# Minibinder designs against FimF

The target is the Escherichia coli protein FimF.

Target sequence: LAADSTITIRGYVRDNGCSVAAESTNFTVDLMENAAKQFNNIGATTPVVPFRILLSPCGNAVSAVKVGFTGVADSHNANLLALENTVSAASGLGIQLLNEQQNQIPLNAPSSALSWTTLTPGKPNTLNFYARLMATQVPVTAGHINATATFTLEYQ

Starting binder: DPRNPRPQPLTAEPDDPGAEILKASAIKYGDGTIRVSFLVRFEGQVAAVSKTLPPGQDEFEVDLLFPAQ

Modelled complex:
Amino acid sequence: LAADSTITIRGYVRDNGCSVAAESTNFTVDLMENAAKQFNNIGATTPVVPFRILLSPCGNAVSAVKVGFTGVADSHNANLLALENTVSAASGLGIQLLNEQQNQIPLNAPSSALSWTTLTPGKPNTLNFYARLMATQVPVTAGHINATATFTLEYQ
Amino acid sequence: DPRNPRPQPLTAEPDDPGAEILKASAIKYGDGTIRVSFLVRFEGQVAAVSKTLPPGQDEFEVDLLFPAQ
């Protein structure tokens, strides 16, 4: 009589990506500036406000990630995120997004315009950014500062 | 993002040279889990198996039973 056979398959997955931690899937960055008081010329900026995206868990084969931001671009400077167009909104401003080295991350950028950030395999990774207001027209008018962007991740 | 499954490369080898992997896949989900799936031929029989790996686990060992004929 022939016996049943058990075949064992062994191996590994080349896991080159991360999950976005729950607290980072949707969050708000508070830009607490009074817009009108600080803007004497186009290109003037407020101090930066830090924010971060937590990636956890990350695979054992991760090496690097490109992070992009998409959204409605400012009509005078396409690199900047536009503010919501409401009656109470500030005007003459866009939101500049910056990487950890405080270099601009252009909004809606193609992959070739984005930089690689090194990741540590198999461990949580924190991606650090900054945001600030930038004058795109003068005079700037005071108002609410509201905008929405979506981030995108591309693993190496 | 649990709605965004991503195919992953895998390496797999059966413990018997008479077994042939006809199809293999690994899919990573937004919660960090990975589902590995295999279709295997052995001694004229074909069987399928899947296993879900918890987040952070990249090694696997899965068994398939081929009943006696």

All structures and binding effects here are computed rather than measured, and may be mistaken.

## Gln8 to Trp and Ala19 to Tyr

With the starting binder as the template, changing Gln8 to Trp and Ala19 to Tyr lowers predicted affinity. The original loop residues rest against target Val13 and Ile7, respectively. Aromatic rings may be too bulky there, but the new complex is too uncertain to show it.

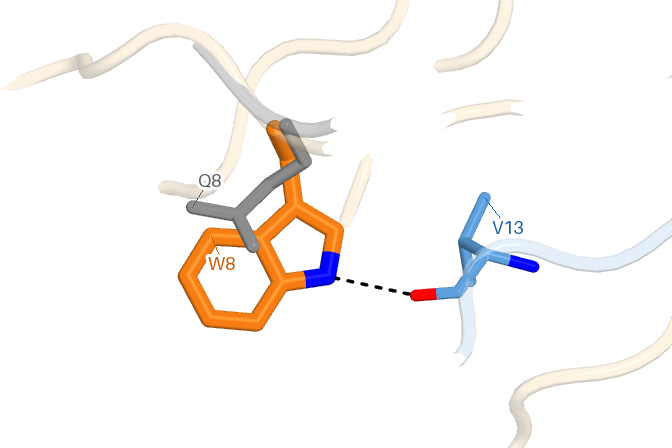
Gln8 to Trp with target Val13, the old binder overlaid on the new pose (old side chain gray, new orange, target blue). Dashes in these pictures mark polar contacts in a single prediction; only those that persist from model to model count as bonds in the text.

## Pro9 to Tyr, Asp15 to Gln and Ala19 to Phe

This design changes binder Pro9 to Tyr, Asp15 to Gln and Ala19 to Phe, and ranks worse. In the template, Pro9 and Asp15 form backbone hydrogen bonds with target Arg14 and Thr8, while Ala19 meets target Ile7. The altered binder cannot be placed reliably, so the cause stays open.

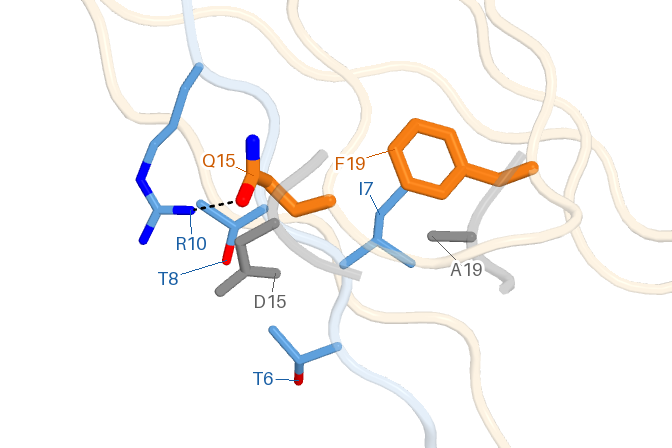
Asp15 to Gln and Ala19 to Phe, with target Thr6, Ile7, Thr8 and Arg10.

## Lys28 to Tyr, Phe60 to Ile and Pro67 to Ile

Together, Lys28 to Tyr, Phe60 to Ile and Pro67 to Ile give a poorer predicted binder. Template Lys28 forms a salt bridge with target Asp15, Phe60 lies along target Ile9 through Val13, and Pro67 only grazes target Asp4. Losing the charge or the ring could be costly, though the new contacts are unresolved.

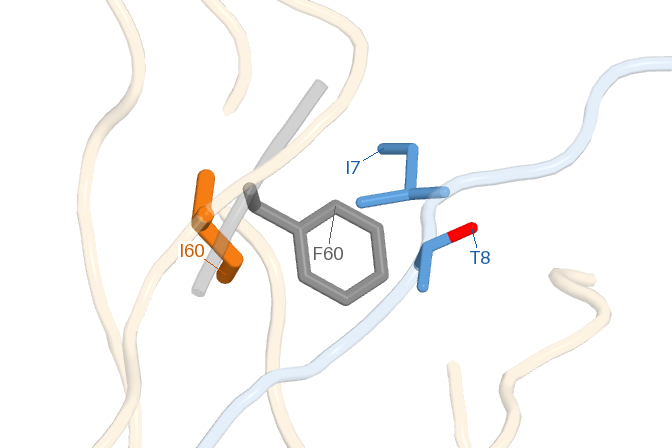
Phe60 to Ile with target Ile7 and Thr8, the old binder overlaid on the new pose.

## Lys28 to Phe and Val62 to Trp

Changing Lys28 to Phe and Val62 to Trp is predicted to be damaging. Phenylalanine cannot keep the salt bridge to target Asp15, and tryptophan might crowd the backbone pairing of binder position 62 with target Ile9. Both are inferences, since no dependable binding arrangement emerges.

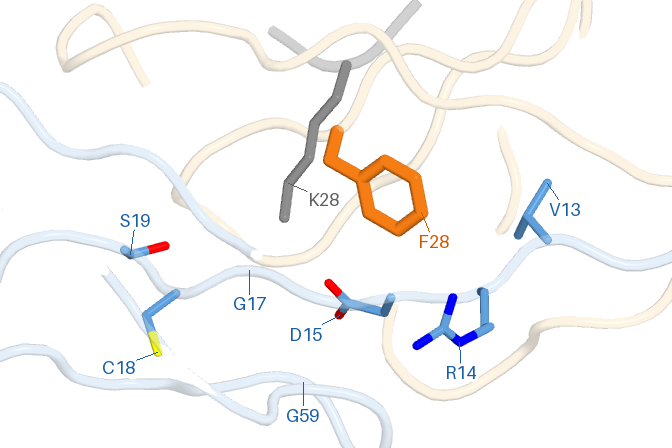
Lys28 to Phe, with target residues including Val13, Asp15 and Gly17.

## Val36 to Tyr, Phe60 to Ser and Ala68 to Leu

With Val36 to Tyr, Phe60 to Ser and Ala68 to Leu, predicted affinity falls. Template Val36 just reaches target Val13, and Ala68 sits against target Ala2 and Ala3. Serine probably cannot cover the broad surface under binder Phe60, but the new placement is uncertain and any of these replacements could contribute.

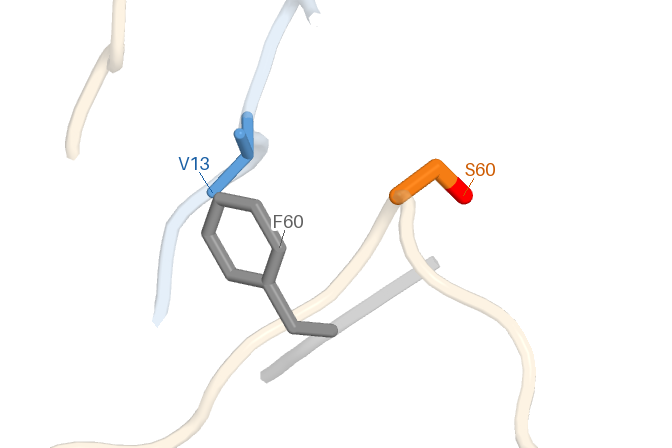
Phe60 to Ser with target Val13, the old binder overlaid on the new pose.

## Asp15 to Asn

The single binder replacement Asp15 to Asn ranks worse. The aspartate lies against target Thr8 and hydrogen-bonds to its backbone, whereas the asparagine design has no well-defined position on the target. Because the two residues are similar in size, the carboxylate's charge or its ability to accept hydrogen bonds probably matters.

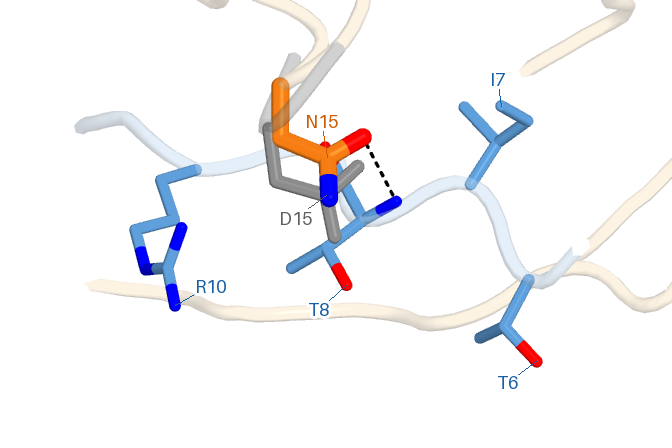
Asp15 to Asn, with target Thr6, Ile7, Thr8 and Arg10.

## Arg6 to Ser, Phe42 to Ile and Phe66 to Trp

Combining Arg6 to Ser, Phe42 to Ile and Phe66 to Trp lowers predicted affinity. Both template phenylalanines press on target Ile7, while binder Arg6 makes only glancing contact. Reshaping this nonpolar cover may spoil its fit, although the new model is too uncertain to tell.

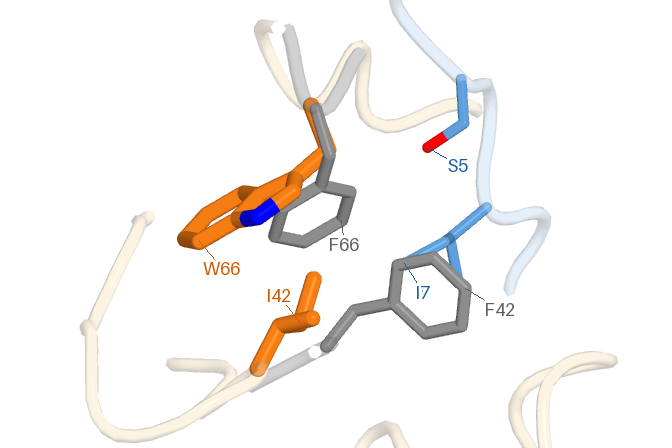
Phe66 to Trp and Phe42 to Ile, with target Ser5 and Ile7.

## Leu64 to Val

Changing Leu64 to Val is predicted to be tolerated, ranking about level with the template. Valine keeps the backbone bond to target Ile7 and the packing against target Ile9, so a shorter nonpolar side chain appears sufficient. Contacts shift elsewhere without net benefit, and the starting binder remains the template.

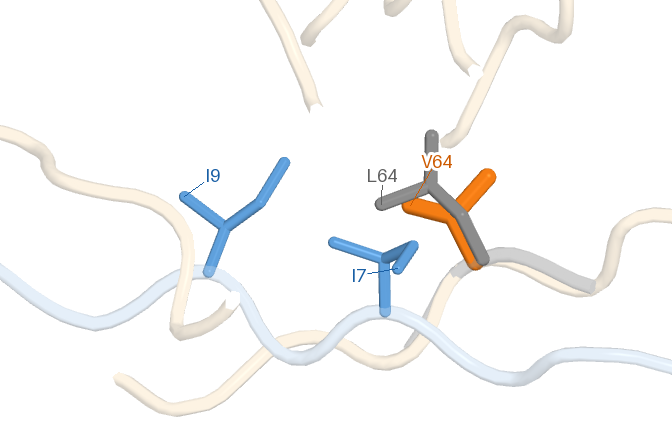
Leu64 to Val, with target Ile7 and Ile9.

## Lys28 to Tyr, Pro55 to Met and Phe60 to His

The design carrying Lys28 to Tyr, Pro55 to Met and Phe60 to His is a far poorer predicted binder. It removes the charge facing target Asp15, replaces the proline resting on target Pro57, and makes the ring at binder position 60 more polar. These costs may add up, but there is no trustworthy geometry to check.

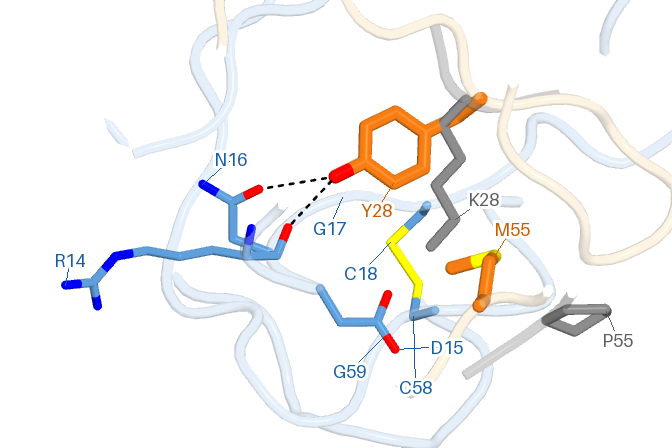
Lys28 to Tyr and Pro55 to Met with target Arg14 through Cys18, Cys58 and Gly59, the old binder overlaid on the new pose.

## Gln8 to Gly, Leu10 to Ile and Asp58 to Arg

With Gln8 to Gly, Leu10 to Ile and Asp58 to Arg, predicted affinity rises sharply, and this design becomes the template. Binder Gly8 gives up glutamine's contact with target Val13 and only brushes target Arg14. Binder Ile10 meets target Val13 as leucine does. Binder Arg58 keeps the backbone bond to that valine, adds packing against it and target Tyr12, and loses a hydrogen bond to target Asn60.

Elsewhere, binder Pro9 reaches target Tyr155, and binder Leu22 and Lys23 bond to target Ser111 and Ala109, while some other contacts lapse. Glycine's flexibility may let the loop settle differently, but this design alone cannot assign the credit.

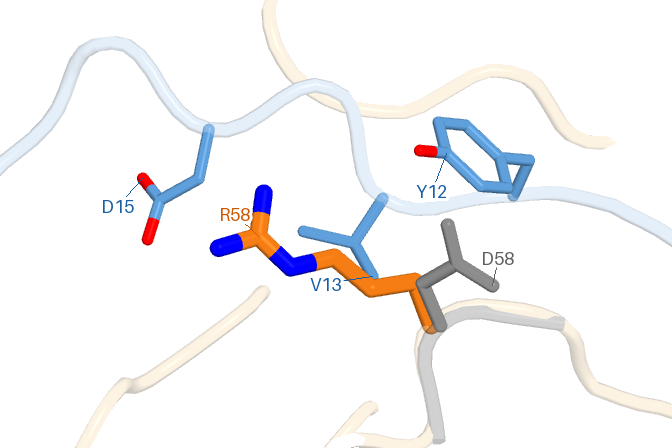
Asp58 to Arg with target Tyr12, Val13 and Asp15, the old binder overlaid on the new pose.

## Pro9 to Asp

Changing Pro9 to Asp is predicted to be advantageous, and the replacement is carried forward. Aspartate retains the backbone pairing with target Arg14 and adds a salt bridge to it, along with hydrogen bonds to target Asn16. Unlike proline, it offers both a negative charge and a backbone NH, which plausibly suit this polar patch.

Binder Asn4 and Pro5 also gain backbone bonds to target Ser19. Proline's contact with target Tyr155 disappears, as do the links to target Ala109 and Ser111.

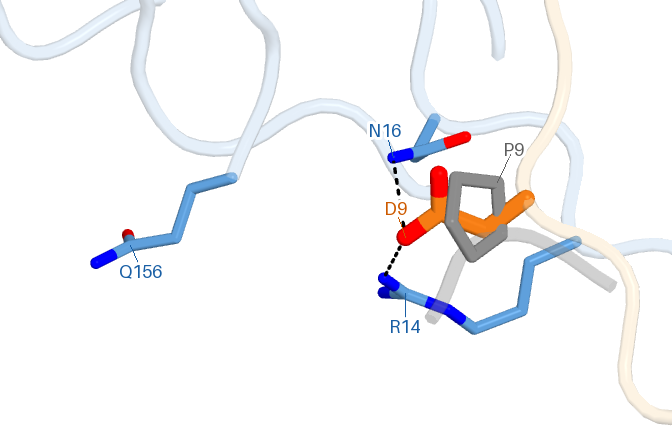
Pro9 to Asp with target Arg14, Asn16 and Gln156, the old binder overlaid on the new pose.

## Pro14 to Ile and Asp63 to Thr

Pro14 to Ile with Asp63 to Thr leaves predicted affinity about the same, and the template stands. Isoleucine packs against target Ile7 and Ile9, which proline hardly reaches. Threonine stays against target Thr6 but lacks aspartate's hydrogen bond to target Thr8. The gain and loss may cancel, or both may be minor.

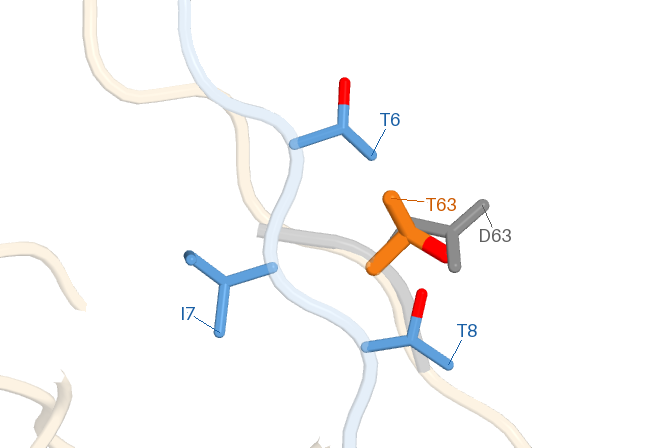
Asp63 to Thr, with target Thr6, Ile7 and Thr8.

## Thr11 to Glu and Lys23 to Arg

Changing Thr11 to Glu and Lys23 to Arg gives a design that ranks worse. Glutamate preserves threonine's backbone bond and packing with target Tyr12, and neither residue at binder position 23 touches the target consistently. Binder Arg6 loses contact with target Ser19, but the contacts offer no clear explanation.

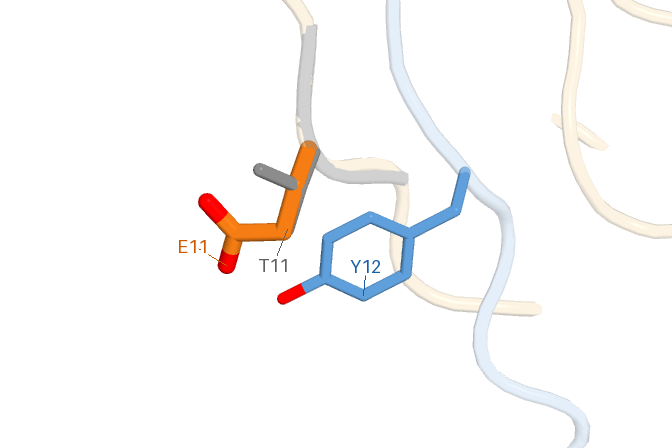
Thr11 to Glu, with target Tyr12.

## Ile10 to Leu and Arg58 to Asp

Returning Ile10 to Leu and Arg58 to Asp yields a slightly better predicted binder, which becomes the template. Leucine touches target Val13 more lightly, aspartate keeps the backbone bond to it, and binder Thr11 gains a hydrogen bond to target Tyr12 that may explain the small rise. The result points to binder Gly8 as the source of the earlier large gain, although Asp9 is now present and glycine is never tested alone.

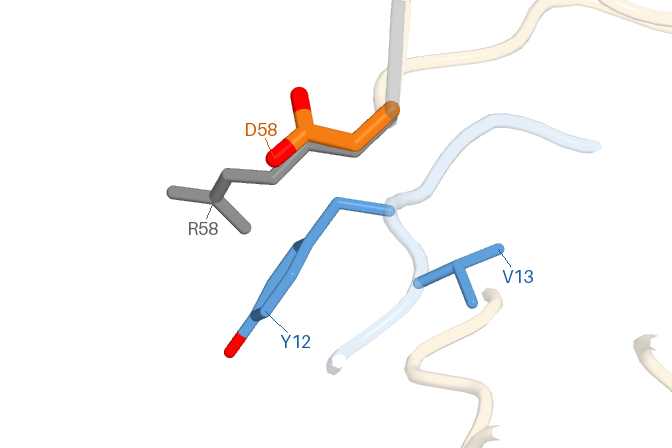
Arg58 to Asp, with target Tyr12 and Val13.

## Glu59 to Leu

With Glu59 to Leu, predicted affinity is essentially unchanged, and the template is kept. Leucine rests on target Tyr12, where glutamate only skims that residue and target Gly11. Binder Asp9 meanwhile loses its packing against target Arg14, perhaps offsetting the added nonpolar contact.

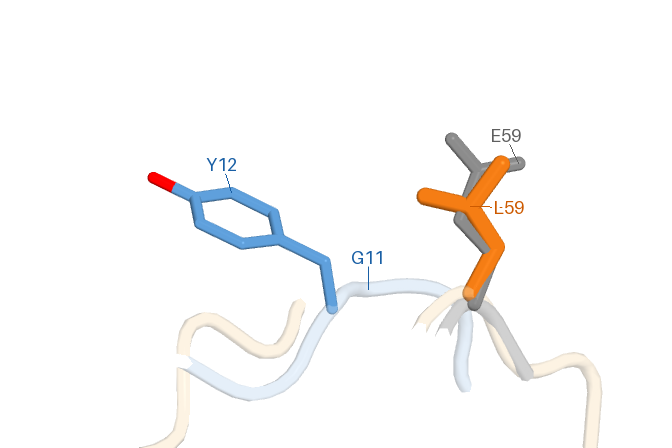
Glu59 to Leu, with target Gly11 and Tyr12.

## Gln8 to Gly and Pro9 to Asp in the complete binder

The best design overall comes from restoring Leu10 and Asp58. It ranks far better than the starting binder, differs from it only by Gln8 to Gly and Pro9 to Asp, and has a confidently modelled interface.

Final sequence: DPRNPRPGDLTAEPDDPGAEILKASAIKYGDGTIRVSFLVRFEGQVAAVSKTLPPGQDEFEVDLLFPAQ

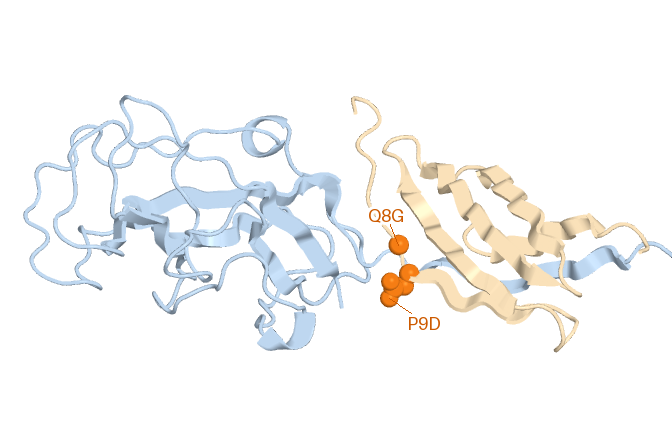
The final complex, with the target pale blue, the binder pale orange and side chains that differ from the start as orange spheres.

The predictions favor a binder that pairs backbones with both sides of the target strand running from Ser5 to Arg14. Binder positions 9, 11, 13 and 15 line one side, and 58, 60, 62, 64 and 66 the other. Nonpolar binder residues, including Ile21, Ile34, Phe38, Phe42, Phe60 and Phe66, cover target Ile7, Ile9 and Val13. Either leucine or valine serves at binder position 64.

Around this core, the favored binder has glycine at 8, aspartate at 9 facing target Arg14 and Asn16, aspartate at 15 beside target Thr8, and lysine at 28 opposite target Asp15. Designs with extra nonpolar contact at binder position 14 or 59 show no net predicted gain.

The predictions argue most directly against neutralizing binder Asp15. They also discourage replacing its Phe42, Phe60 or Phe66, putting glutamate at 11, or introducing aromatic rings at 8, 9, 19, 28, 36 or 62, though these cautions all rest on designs with several replacements at once.